# Interface substitutions in a minibinder against a SUKH superfamily protein

The target is a SUKH superfamily protein from Actinomycetes, or possibly one domain of it: MTAGGFLRASTYWTGPDLTDGLVSAAEEKFGYCLPTSLVDLLYQCNGGVPAGTFFRMTTPTSWAPDHFEIDAILGIGGPRGFYNEDDTGSDYLIREWGYPPIGVVLCATPSGGHDTVMLDYRALGPAGEPAVAYIDEDRVPQKIADSFADFMTSLETPDDYDR

The starting design is a minibinder of 72 residues: SEIKQRILLQAFFFKYNQFKAAKEDYKKNPTKANLQAVEKFKKQIQEVLEKMKKFPALHAESLKLFLAVDGQ

The site on the target combines a helical stretch, carrying Y92, E96 and W97, with several loops. These supply S62 and W63, the segment from T109 to H114, and the acidic residues D71, D87 and E137. The starting binder engages mainly through helix 1, while helix 2 contributes Q44, K51 and K54. All structures and binding effects described here are inferred by computation rather than observed.

Each variant is made from the best design so far, called the reference, and compared with it. Substitutions always refer to the binder.

## 1. F19M

The F19M variant is predicted to be a far worse binder than the reference. Binder F19, in helix 1, has no persistent contact with the target, and the methionine variant cannot be placed reliably on the site. The contacts do not explain the loss, and the starting design remains the reference.

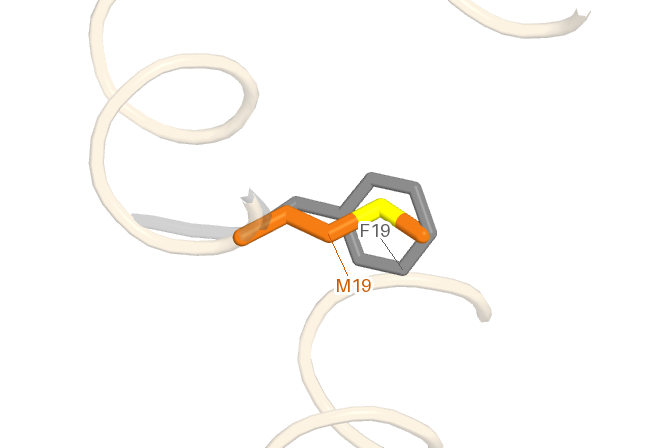
F19M is overlaid on the reference pose, with the old side chain gray and the new one orange; target residues, blue in other close-ups, are too distant to be drawn. In every panel, a dashed line is a polar contact in that particular model; only those that persist from model to model count as bonds in the text.

## 2. K4Y+A11T+Q18Y

With K4Y+A11T+Q18Y, predicted affinity worsens sharply. In helix 1 of the reference, K4 forms a salt bridge with target D87 and lies against T88 and Y92. Binder A11 rests on target W97 and G112, and binder Q18 on target W63. The variant has no dependable binding geometry. It removes a complementary charge and adds bulk, but no single substitution can be blamed, and the set is discarded.

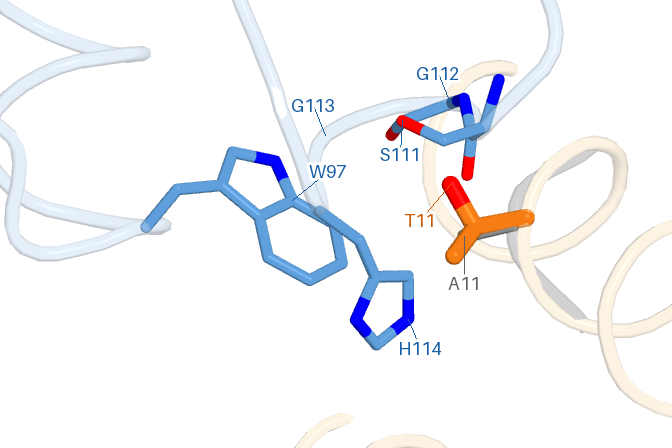
A11T is overlaid on the reference pose beside target W97 and S111 to H114.

## 3. K15S

Taken on its own, K15S is predicted to favor binding strongly. Binder K15, in helix 1, lies against target W63 and H114 and forms a salt bridge with E137. Serine gives up that bridge and hydrogen bonds to target H114. The backbone of binder A11 also gains a hydrogen bond to this histidine, while binder F41 and Q44 come to rest on target W63. The shorter side chain plausibly lets both helices settle more closely, outweighing the lost charge pair. This variant becomes the reference.

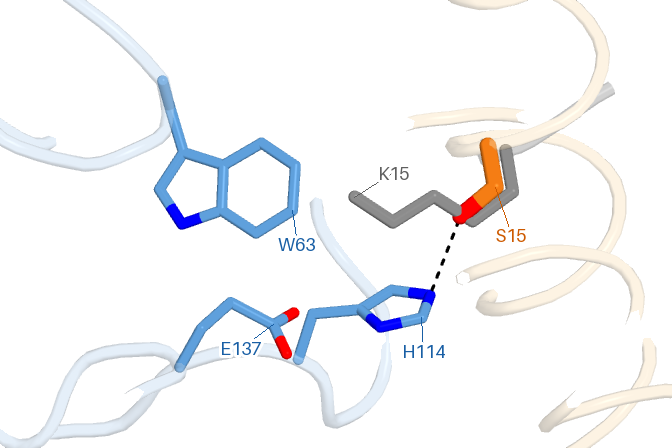
K15S is shown with target W63, H114 and E137.

## 4. Q10N

Q10N severely undermines the modelled interaction. Binder Q10, in helix 1, hydrogen bonds to target D71 and the backbone of T109, and lies against G112. Asparagine keeps the amide but is one methylene shorter, and the variant's placement is uncertain. The amide may need the full reach of glutamine to meet its partners. Q10 is retained.

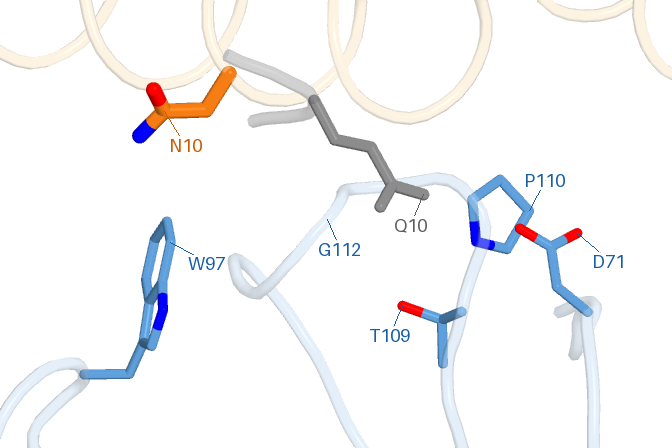
Q10N is shown with target D71, W97, T109, P110 and G112.

## 5. F14H

The affinity computed for F14H trails that of the reference by a wide margin. Binder F14, in helix 1, sits against target W63, P110 and S111, where an indole and a proline ring offer nonpolar surface. Histidine is smaller and more polar, and no reliable complex emerges. With its present neighbors, the position may depend on the hydrophobic contact of phenylalanine. The reference is unchanged.

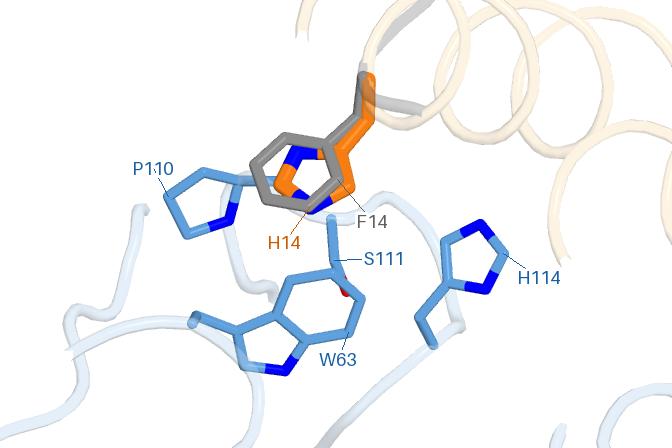
F14H is overlaid on the reference pose beside target W63, P110, S111 and H114.

## 6. E47K

The E47K variant is expected to engage the target far less strongly than the reference does. Binder E47, in helix 2, lies near the similarly charged target E137, so charge reversal could in principle turn repulsion into attraction. The variant nevertheless has no well-defined position on the target. The contacts leave this unexplained, and E47 stays.

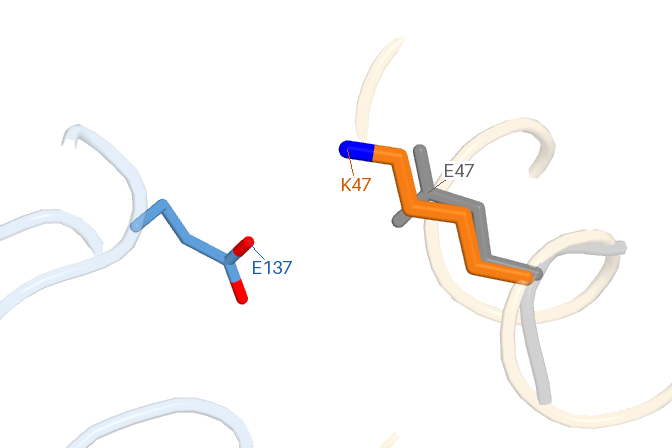
E47K is overlaid on the reference pose beside target E137.

## 7. Q44F

In the predictions, the Q44F variant looks like a better binder than the reference. Binder Q44, in helix 2, touches target W63, H114 and E137 without a hydrogen bond in the current reference. Phenylalanine lies against target S62, W63 and E137. Binder S15 and Q18 also gain contact with target W63, although binder A11 loses its contact with target G112. An aromatic ring probably suits the surface beside the tryptophan better than an unpaired amide does. Q44F joins K15S in the reference.

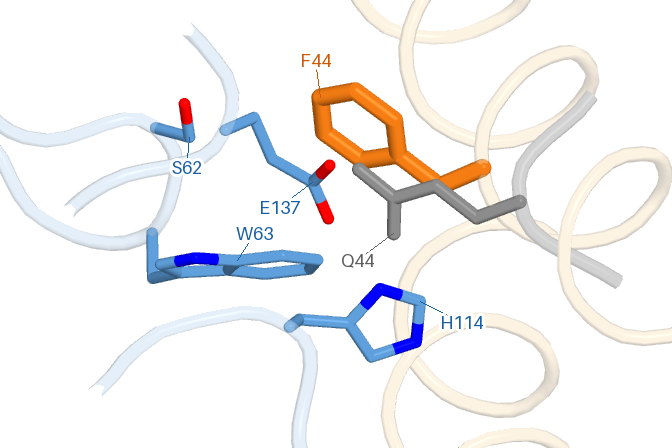
Q44F is shown with target S62, W63, H114 and E137.

## 8. Q18Y

With Q18Y, computed affinity falls steeply. Binder Q18, in helix 1, rests against target W63. Tyrosine could offer that residue an aromatic partner, but the variant yields no trustworthy arrangement from which to read contacts. The larger ring may be hard to accommodate among the current neighboring side chains. The reference stands.

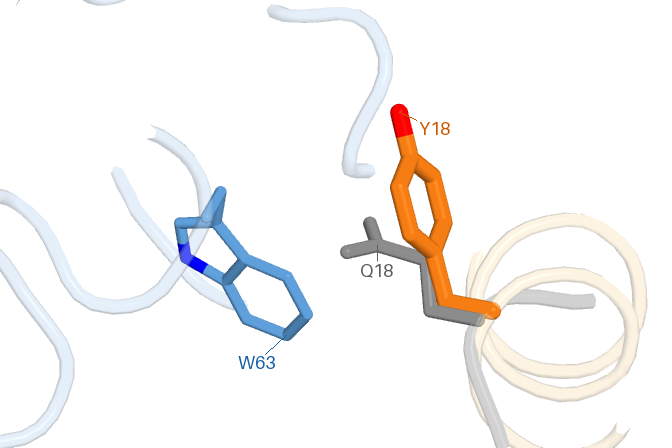
Q18Y is overlaid on the reference pose beside target W63.

## 9. A11M

By itself, A11M appears roughly neutral for predicted binding. Binder A11, in helix 1, touches target W97 and hydrogen bonds through its backbone to H114. Methionine preserves these interactions and extends across target G112, G113 and H114. Elsewhere, binder I7 gains contact with target Y92, binder Q10 with target S111, and binder K51 forms a salt bridge with target E96, while binder V48 parts from target W97. The flexible chain seems to fit, but its added contacts bring no clear advantage. A11 is kept.

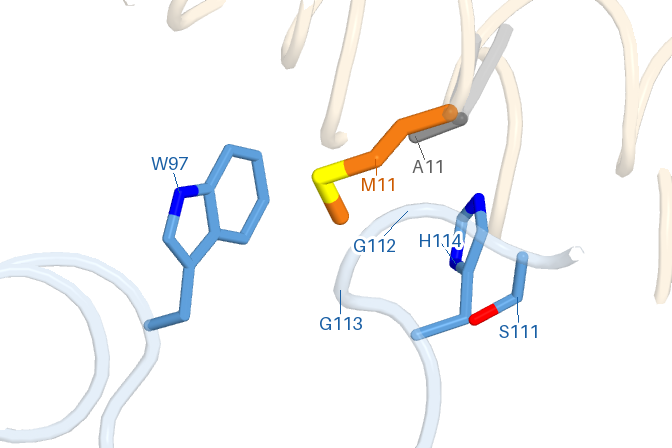
A11M is shown with target W97 and S111 to H114.

## 10. I7A+A11I+K51L

Under I7A+A11I+K51L, the modelled interaction is greatly weakened. In the reference, binder I7 grazes target L93, W97 and G112, and binder A11 rests on the same tryptophan. Binder K51 meets it from helix 2 and hydrogen bonds to the backbone of target E96. Leucine cannot make that side-chain bond, and the other substitutions redistribute bulk around target W97. The variant cannot be positioned with confidence, and the individual effects are inseparable. None is carried forward.

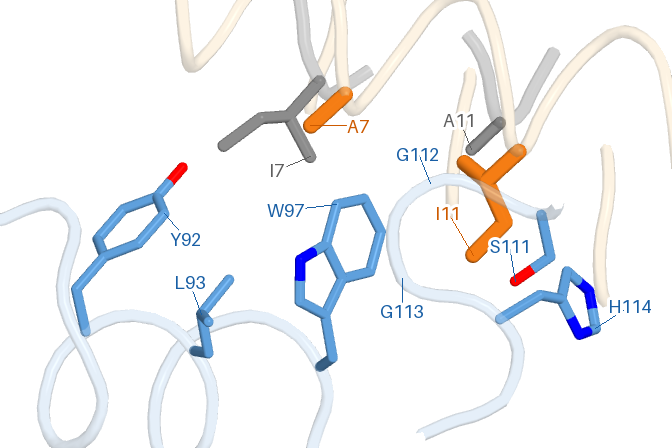
A11I and I7A are shown with target Y92, L93, W97 and S111 to H114.

## 11. A11L

The predicted affinity conferred by A11L falls far below that of the reference. The fit of binder A11 against target W97 and H114 gives way to an unresolved complex. Because methionine is tolerated, size alone is an unlikely cause. The space here may admit a slender, flexible chain but not a branched one. Alanine remains.

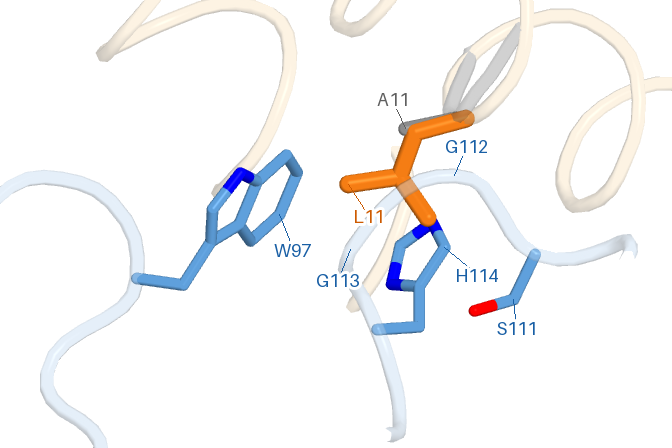
A11L is overlaid on the reference pose beside target W97 and S111 to H114.

## 12. Q10R

The Q10R variant is computed to engage the target much less strongly than the reference does. Binder Q10 now hydrogen bonds to the backbone of target T109 and P110 and lies against P110 and G112. Arginine instead reaches target Y12 and W13 and forms a salt bridge with D71.

Binder A11 gains contact with target G112, and binder F44 with target H114. However, binder L8 leaves target W97, binder S15 leaves target W63, and the backbone bond from binder A11 to target H114 is lost. The salt bridge apparently cannot compensate for the disrupted hydrogen bonding and packing. Q10 is retained.

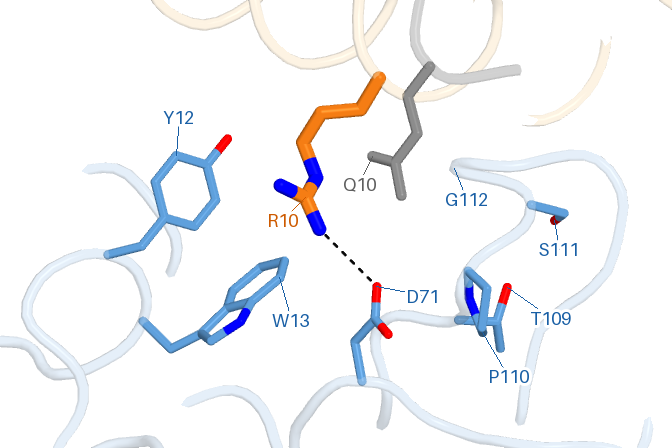
Q10R is shown with target Y12, W13, D71 and T109 to G112.

## 13. F14H+Q18Y+F41Y

The F14H+Q18Y+F41Y variant is predicted to be a better binder than the reference. Binder H14 keeps the contacts of phenylalanine with target W63, P110 and S111. Binder Y18 still rests on target W63 and adds a hydrogen bond to its backbone. In helix 2, binder Y41 likewise keeps contact with target W63 and adds a hydrogen bond to the backbone of S62.

Tyrosine offers both a ring for packing and a hydroxyl for backbone recognition, which plausibly suits this loop. Yet F14H and Q18Y are each strongly unfavorable when made alone in earlier references. Their effects therefore seem to depend on their neighbors, and since F41Y is not tested alone, the gain belongs to the combination. All three enter the reference.

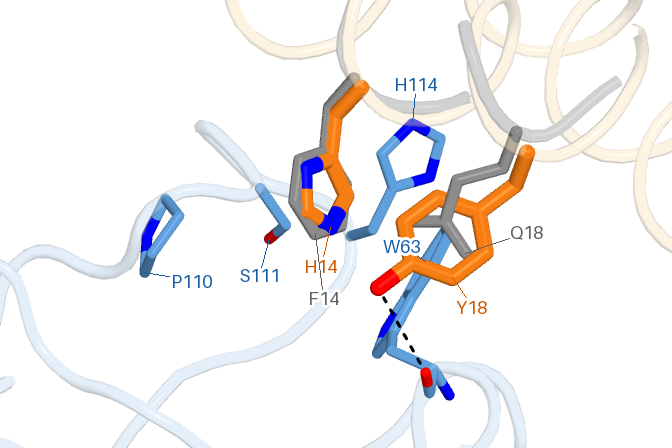
F14H and Q18Y are shown with target W63, P110, S111 and H114.

## 14. R6I

With R6I, predicted affinity is approximately maintained. Binder R6, in helix 1, lies against target Y12, which isoleucine only brushes. Neither the positive charge nor the closer contact seems to contribute much. The reference keeps R6.

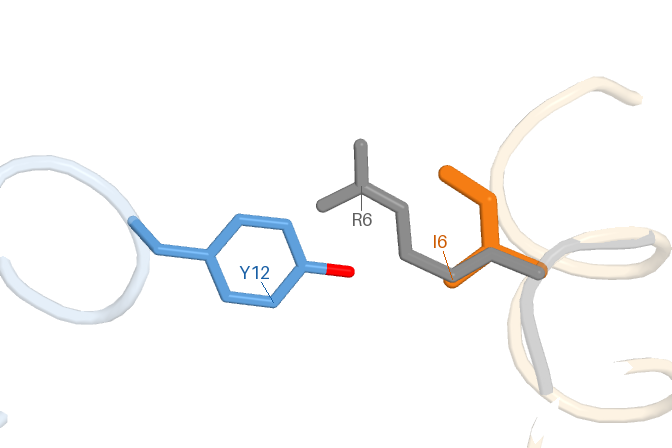
R6I is shown with target Y12.

## 15. A11F

Taken alone, A11F appears to disfavor modelled binding heavily. Whereas binder A11 fits against target W97 with its backbone bonded to H114, the phenylalanine variant finds no convincing placement. As with leucine, shape is a likely cause, since a rigid ring cannot bend around obstacles as methionine can. The substitution is dropped.

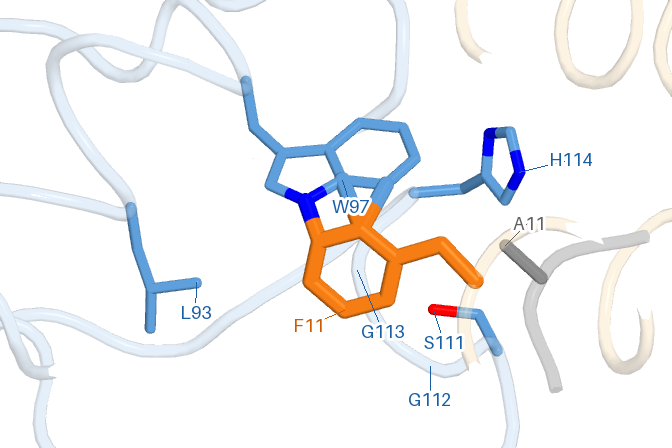
A11F is shown with target L93, W97 and S111 to H114.

## 16. Y41S

Owing to Y41S, the predicted interaction is deeply undermined. Binder Y41 lies against target W63 and hydrogen bonds to the backbone of S62. Serine retains a hydroxyl but lacks the ring, and the variant's orientation is uncertain. The ring probably both provides packing surface and holds the hydroxyl within reach of the loop. Y41 stays.

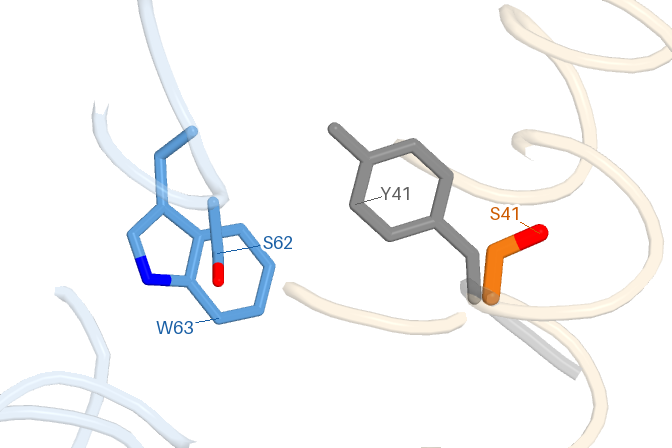
Y41S is overlaid on the reference pose beside target S62 and W63.

## 17. E47D

The affinity expected from E47D about equals that of the reference. Aspartate shortens the side chain, but its negative charge remains near target E137. Together with E47K, this suggests that binder position 47 tolerates either acid better than lysine, for reasons the interface does not reveal. The reference keeps E47.

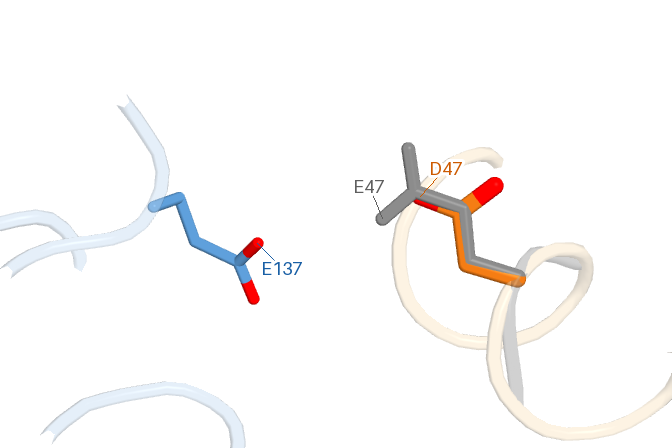
E47D is shown with target E137.

## The resulting design and the preferences of the site

The best design carries F14H+K15S+Q18Y+F41Y+Q44F: SEIKQRILLQAFFHSYNYFKAAKEDYKKNPTKANLQAVEKYKKFIQEVLEKMKKFPALHAESLKLFLAVDGQ

It is predicted to bind far better than the starting design, and its interface is modelled with confidence.

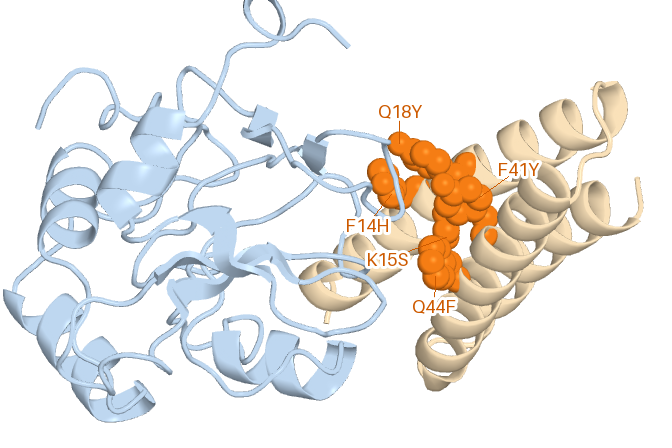
The final complex is shown with the target pale blue, the binder pale orange and the side chains that differ from the start as orange spheres.

The predictions favor a binder that surrounds target W63 with rings while hydrogen bonding to the adjacent backbone. Binder F44 supplies packing, and H14, Y18 and Y41 are favored as a set, with the tyrosines bonding to the backbone of target W63 and S62. Along the target loop from T109 to H114, the preferred binder residues are a small, polar serine at position 15, glutamine at position 10 for its reach and amide, and alanine or flexible methionine at position 11.

In the final model, binder I7, L8, V48 and K51 also cover target W97, while binder K4 and K54 pair with target D87 and E96, respectively, although no variant isolates these contributions. Isoleucine at binder position 6 and aspartate at 47 make little predicted difference.

The predictions disfavor leucine or phenylalanine at binder position 11, asparagine or arginine at 10, serine at 41, and either F14H or Q18Y introduced alone. They also disfavor F19M and E47K, so a residue with no steady target contact, or with an apparently repulsive one, is not necessarily free to change.